Researcher: The surface in question is a glutamate-bearing helix and its neighbouring loops on a DUF5659 domain-containing protein from a Candidatus Kaiserbacteria bacterium. The binder covering it is an antibody Fv, numbered sequentially along each chain.

Target: MTTDLTIKDIYFCSALLTMGAELDSVDRRDPQHIRFKFKGGDELKEIESEWINGTLTGSLSDYAESIRKIKSLIHARE

Starting Fv: VH: QVQLQESGPGLVKPSQTLSLTCSFSGFSVSSFLFRLGWIRQPSGKGLEWLAHIDNKDKKYYNPSLKSRLTISKDTSKNQVSLKITSVTAADTAVYFCARIRYSNSYILDWGQGTLVTVSS VL: DIQMTQSTSSLSASVGDRVTITCRASQDINKLFSWYQQKPGKAVKLLIYYASSLQSGVPSRFSGSGSGTDYTLTISSLQQEDFATYFCLQGYGGTFTFGQGTKLEIK

Folding the sequences together gives this model.
């Protein structure tokens, strides 16, 4: 069974991008609470667990680039 | 249940190309967590990482062997292959397929290994 | 290039003993470090990742510790099935380097 995640925490979204997770869609219906939907099912929950426990690791430069991408998506006019 | 099954030639003559195939199941080649690769162990010796490949076809090679190694994947067959050119007796080893985790950089699963002997 | 040193190649112990195996990295690897168990005829098994995290299904008598360059695997009460060769691995910087291995033998 696969479960997608919908997330508003931009730093966790950036971590998911850094891990290679696929962003499915951006929900801009509430412009003050933009939400990001990721594909990946159970694998997303594995990453979330490591994120919450403080054990997730990855490239710091890729994370910085992921943050820039997520912030760009927040400001996009769609 | 993750399964990794190596297939190799058993015996290869010096100077030839060694070709290995890993057939896998229990995880998807399209998963963003997909990383599969090769580790070898000469008889009575330590383990040596050779190469791995991710879901986006990015390839990672042991720098000391890079000029002789080619890793590839066949997504339609759920297979990852390694070629080693110009083999010598030093390439005689058990070759393991391995599933790799990017976060924290470790090996989740190992195949049983396949012995390849380089001999005239 | 990062070198991993397991200074003890062979260690003798009895069932019930507390055993420690050490591994040293040639530079700080920031806990990108794991322990593996190898027995003849069996697939290699992950024990510990991120220096101290126990892999699912591994008995709690196994534990890992360390940071920087110095890392330790501990078996708190050795069992018959624990006689094996133990390898450390570093994964820092996009490459993998194994230690030479420590063979744990029956005393």

How do the two meet?

Modeller: Every structure and outcome here is computed, and no experiment backs any of them. In CDR-H1, heavy-chain Ser31 and Leu33 meet target Glu43, while Phe32 covers the patch around target Met19 and Ile47. In CDR-H3, Arg101 forms salt bridges with target Glu46 and Glu50, and residues 102 to 104 follow the target loop from Thr55 to Ser59. Light-chain Tyr50 rests against that same loop.

Researcher: What does heavy-chain V29I do?

Modeller: It is predicted to be harmless, with no gain either. Neither valine nor the slightly larger isoleucine holds a lasting contact with the target from this CDR-H1 position. The starting design remains the template, the best so far, on which each mutant is built.

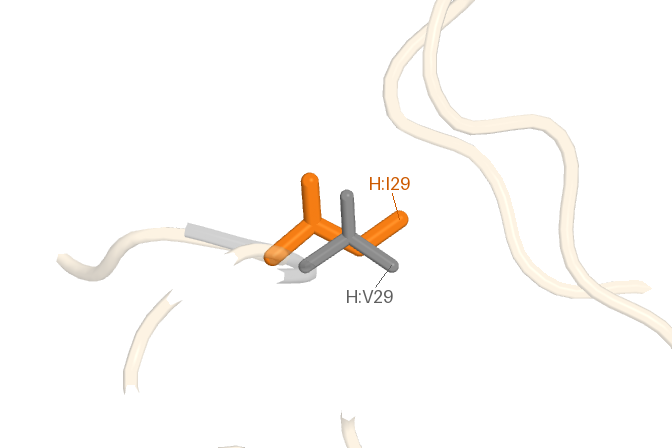
Heavy-chain V29I has no target residue near enough to draw; close-ups show old side chains in gray, new ones in orange and target residues in blue. Each close-up shows one of several predicted models, with close polar atoms joined by dashes; the text follows the consensus of the predictions, so the two can differ.

Researcher: And heavy-chain F32I?

Modeller: Predicted affinity is about the same. Phenylalanine lies against target Met19, Gly20, Ala21, Glu43, Leu44 and Ile47. Isoleucine gives up Met19 and Leu44, but its backbone hydrogen-bonds to Glu43. Heavy-chain Leu33 also reaches target Glu46 and Ile47, and heavy-chain Asn55 bonds to the backbone of target Gly20. Gains and losses seem to cancel, and the template stays.

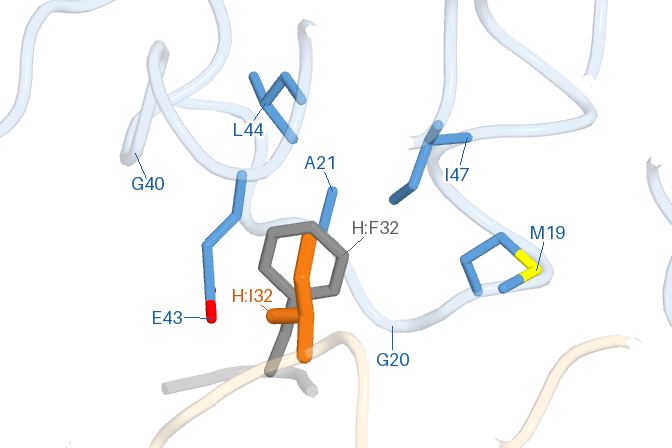
Heavy-chain F32I is shown with target Met19, Gly20, Ala21, Glu43, Leu44 and Ile47.

Researcher: What about heavy-chain F32I/N55S?

Modeller: That pair is predicted to be very harmful. The mutant cannot be placed reliably on the target. Since F32I alone is neutral, the serine in CDR-H2 is implicated. Asn55 has no stable contact in the template, but it reaches target Gly20 once Ile32 is present, and serine may be too short to do so.

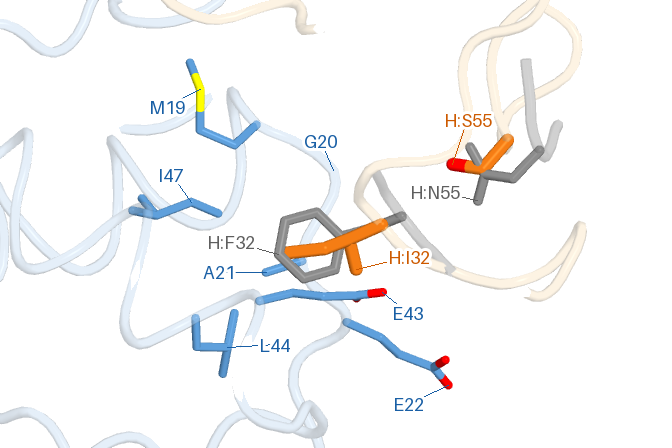
Heavy-chain F32I/N55S appears with target Met19 through Glu22, Glu43, Leu44 and Ile47.

Researcher: How does heavy-chain S31H fare?

Modeller: Predicted affinity is lower. Serine hydrogen-bonds to target Glu43, whereas the histidine mutant's position is too uncertain to read contacts from. A rigid ring may fit poorly here, but that is only a guess.

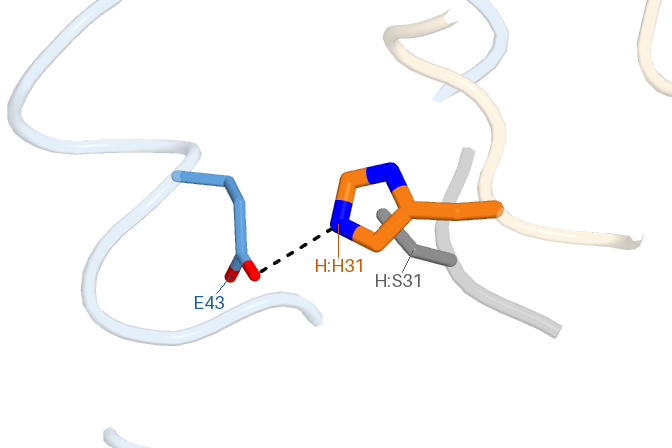
Heavy-chain S31H is shown beside target Glu43.

Researcher: In CDR-H3, what comes of heavy-chain N104H?

Modeller: It is predicted to be harmful. Asn104 hydrogen-bonds to the backbone of target Thr55, and to Thr57 through both its side chain and its backbone. Histidine yields no dependable binding geometry, perhaps because its ring crowds a close approach to that loop.

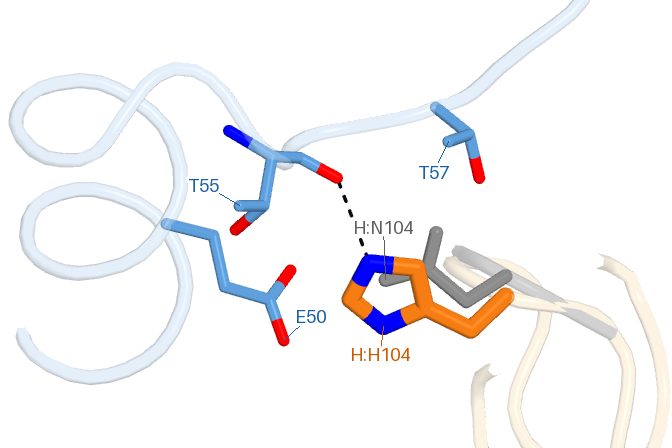
Heavy-chain N104H appears with target Glu50, Thr55 and Thr57.

Researcher: And heavy-chain N104F at the same place?

Modeller: Predicted affinity is much lower, again without a trustworthy placement. Phenylalanine is larger still and offers no side-chain hydrogen bond to target Thr55 or Thr57. Either crowding or lost polarity could account for that.

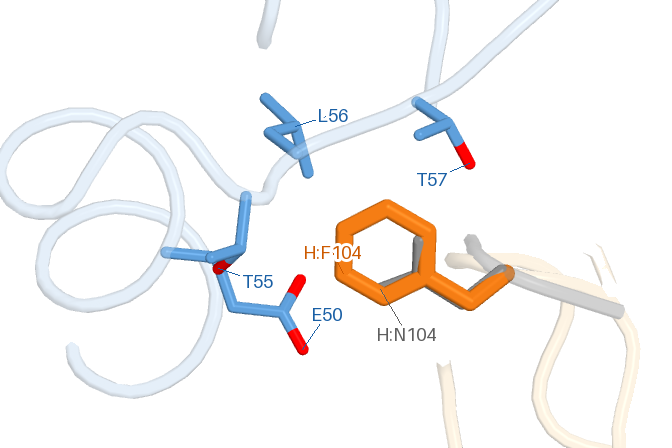
Heavy-chain N104F, laid onto the template's pose, is shown with target Glu50, Thr55, Leu56 and Thr57.

Researcher: Next door, what does heavy-chain S103G do?

Modeller: This substitution is predicted to be very harmful. Ser103 links target Glu50 and the backbone of Thr57 by hydrogen bonds, and the glycine mutant has no well-defined docking. Removing the hydroxyl probably cuts a tie between the target's helix and loop, and may also loosen CDR-H3.

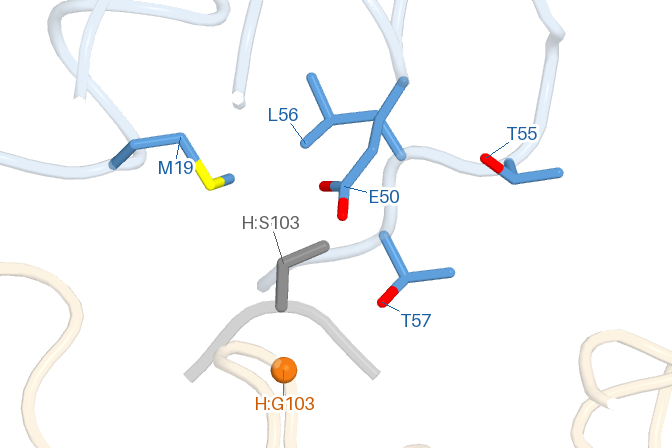
Heavy-chain S103G appears with target Met19, Glu50, Thr55, Leu56 and Thr57.

Researcher: What about heavy-chain F32I/L36P?

Modeller: Together they are predicted to be helpful. Ile32 sits against target Met19, Gly20 and Ala21, leaving Leu44 and Ile47, and its backbone bonds to Glu43. Heavy-chain Leu33 and Asn55 gain the same contacts as with F32I alone. That mutant was neutral, so Pro36 appears to make the difference in this background. Neither leucine nor proline there steadily touches the target, so the effect is presumably indirect, perhaps on the shape of CDR-H1. Both substitutions enter the template.

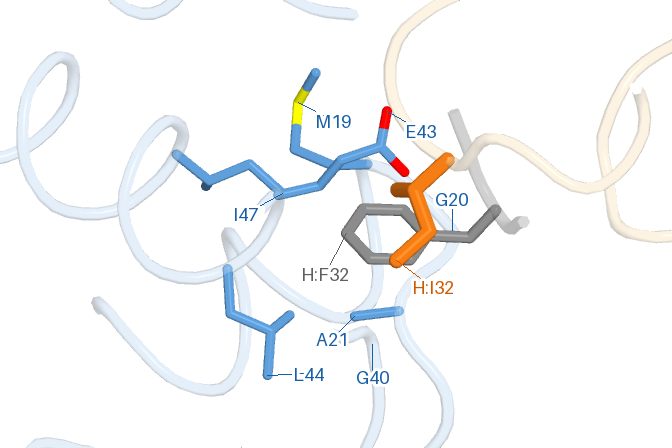
The F32I substitution of heavy-chain F32I/L36P is shown with target Met19, Gly20, Ala21, Glu43, Leu44 and Ile47.

Researcher: On that template, how does heavy-chain S31L fare?

Modeller: Predicted affinity hardly moves. Leucine trades the hydrogen bond to target Glu43 for packing against it, while heavy-chain Ile32 takes over from Leu33 in leaning on that glutamate. The serine's bond thus seems dispensable here, and histidine's result may reflect its shape or the earlier template. Ser31 stays.

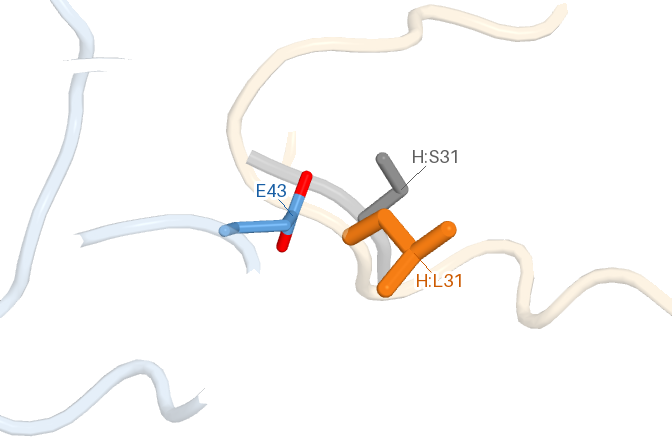
Heavy-chain S31L appears beside target Glu43.

Researcher: And heavy-chain F34K?

Modeller: Predicted affinity is higher. Phenylalanine only grazes target Glu43, but lysine forms salt bridges with Glu43 and Glu46. These lie about a helical turn apart, so a long, positively charged side chain can plausibly serve both. Heavy-chain Ile32 also settles against Glu43, and Leu33 trades its packing there for target Met19. Lys34 joins the template.

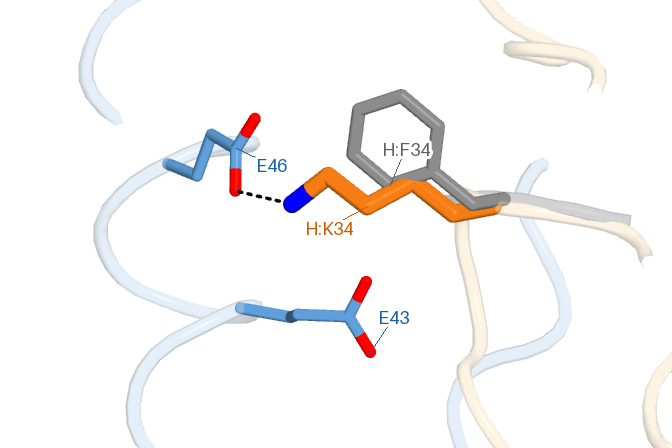
Heavy-chain F34K is shown with target Glu43 and Glu46.

Researcher: What happens with heavy-chain L33I/S103G?

Modeller: The combination is predicted to be harmful. Ile33 keeps leucine's contacts and adds packing against target Glu43. Gly103 holds target Thr57 through its backbone but loses Glu50. Light-chain Tyr50 gains target Thr55, yet heavy-chain Ile32 loses Met19, Lys34 loses Glu43, and Tyr102 loses its bond to Ser59. The earlier S103G result makes glycine a suspect, though isoleucine may contribute. The template is unchanged.

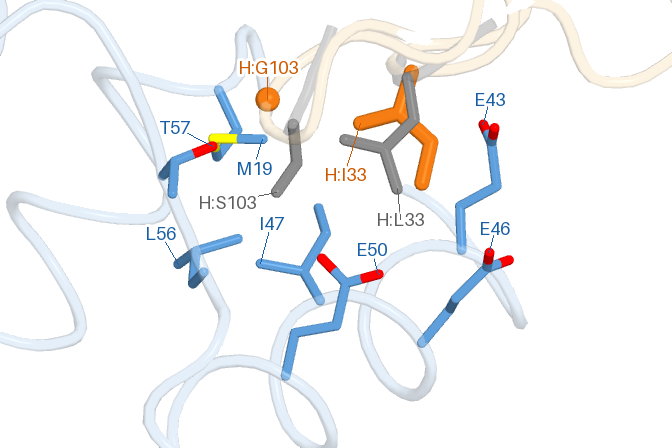
Heavy-chain L33I/S103G appears with target Met19, Glu43, Glu46, Ile47, Glu50 and Thr57.

Researcher: What of heavy-chain Y102K?

Modeller: It is predicted to be harmless, though no improvement. Tyrosine lies against target Met19 and Gly58 and hydrogen-bonds to the backbone of Ser59. Lysine keeps only Met19, presumably through its hydrocarbon stem, which suggests the other contacts are not essential. The template retains Tyr102.

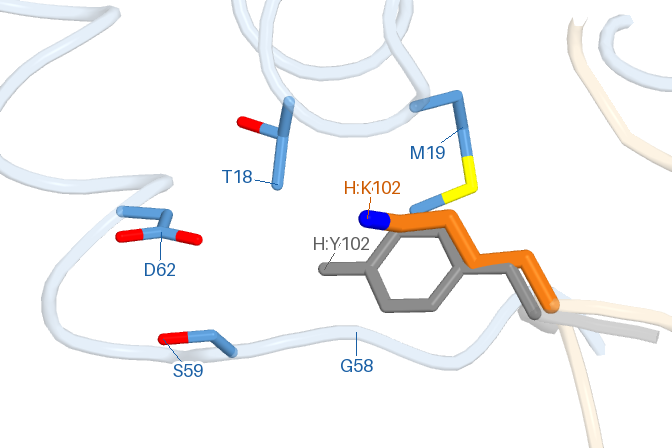
Heavy-chain Y102K is shown with target Thr18, Met19, Gly58, Ser59 and Asp62.

Researcher: And heavy-chain S103H?

Modeller: Predicted affinity drops. Histidine presses against target Thr57 and Gly58 and has a backbone bond to Thr57, but like glycine it lacks the bond to Glu50. Heavy-chain Leu33 also loses target Met19, while Tyr102 and Asn104 lose their bonds to Ser59 and Thr55. A small hydroxyl seems to suit this spot better than a ring or no side chain, so serine stays.

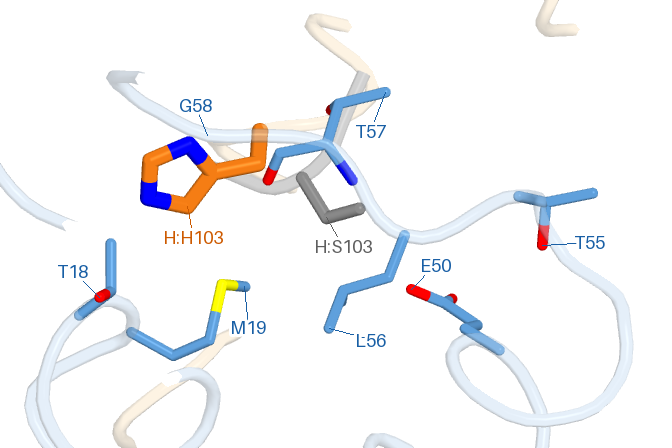
Heavy-chain S103H appears with target Met19, Glu50 and Thr55 through Gly58.

Researcher: How does heavy-chain L33I/Y102W turn out?

Modeller: This mutant has lower predicted affinity. Ile33 keeps target Glu46 and Ile47 but loses Met19 and the backbone bond to Glu43. Trp102 adds target Thr18 to Met19 and Gly58, giving up Ser59. Heavy-chain Lys34 loses its bridge to Glu43, as in the other L33I mutant, hinting that branching near the backbone disturbs CDR-H1. Neither substitution appears alone, so the blame cannot be assigned, and neither is kept.

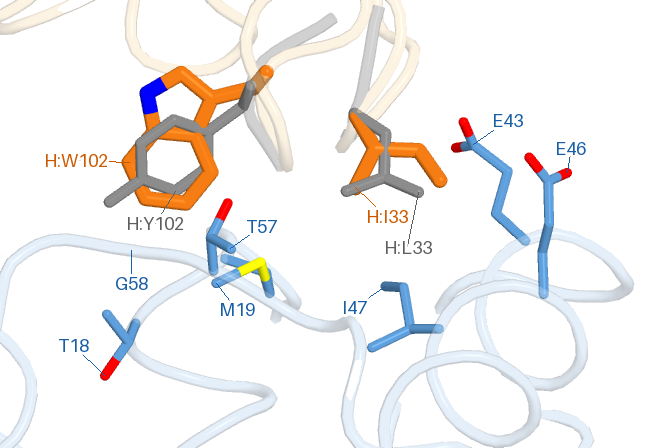
Heavy-chain L33I/Y102W is shown with target Thr18, Met19, Glu43, Glu46, Ile47 and Gly58.

Researcher: What does heavy-chain N104G do?

Modeller: It is predicted to be helpful. Asparagine's side-chain contacts with target Thr55 and Thr57 disappear, leaving the backbone hydrogen bond to Thr57, so the contacts alone don't explain the gain. Given the histidine and phenylalanine results, space may matter more than polarity here, with glycine letting the backbone settle comfortably. Gly104 goes into the template.

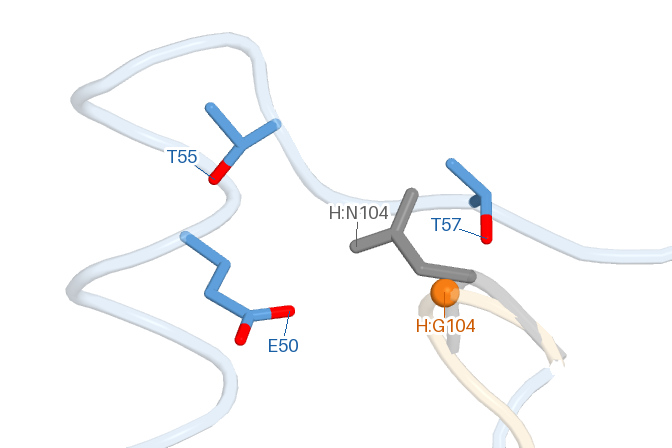
Heavy-chain N104G appears with target Glu50, Thr55 and Thr57.

Researcher: And heavy-chain K34S?

Modeller: Predicted affinity is lower. Short, uncharged serine scarcely reaches target Glu43, and the salt bridges to Glu43 and Glu46 vanish. Alongside phenylalanine's result, this suggests the position needs both reach and positive charge. Lysine stays.

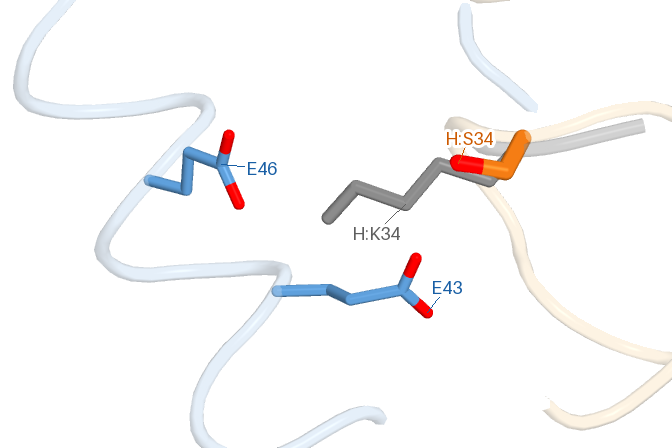
Heavy-chain K34S is shown with target Glu43 and Glu46.

Researcher: Which design is best overall, and what does this target want?

Modeller: The best carries heavy-chain F32I/F34K/L36P/N104G. Its predicted affinity is much higher than the starting design's, although confidence in the modelled interface is only moderate.

Final Fv: VH: QVQLQESGPGLVKPSQTLSLTCSFSGFSVSSILKRPGWIRQPSGKGLEWLAHIDNKDKKYYNPSLKSRLTISKDTSKNQVSLKITSVTAADTAVYFCARIRYSGSYILDWGQGTLVTVSS VL: DIQMTQSTSSLSASVGDRVTITCRASQDINKLFSWYQQKPGKAVKLLIYYASSLQSGVPSRFSGSGSGTDYTLTISSLQQEDFATYFCLQGYGGTFTFGQGTKLEIK

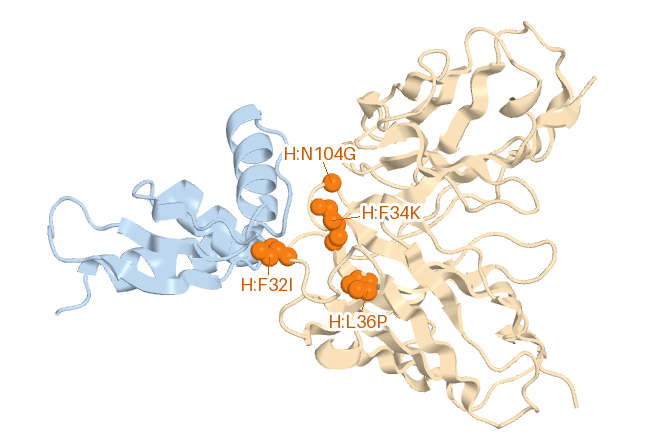
The final complex shows the target in pale blue and the binder in pale orange, with side chains that differ from the start as orange spheres.

The predictions favor long, positive side chains facing the target's acidic helix, with heavy-chain Lys34 at Glu43 and Glu46, and Arg101 at Glu46 and Glu50. They favor hydrophobic heavy-chain Ile32 and Leu33 over the patch around target Met19 and Ile47, with Pro36 nearby and Asn55 reaching target Gly20. Along the target's Thr57 loop, they favor serine at heavy-chain 103, bonded to Glu50, and glycine at 104.

Heavy-chain 29 tolerates isoleucine, 31 leucine and 102 lysine. The predictions argue against histidine at 31 or 103, rings at 104, and removing the hydroxyl at 103 or the charge at 34. They also disfavor shortening Asn55 when Ile32 is present and, less certainly, isoleucine at 33.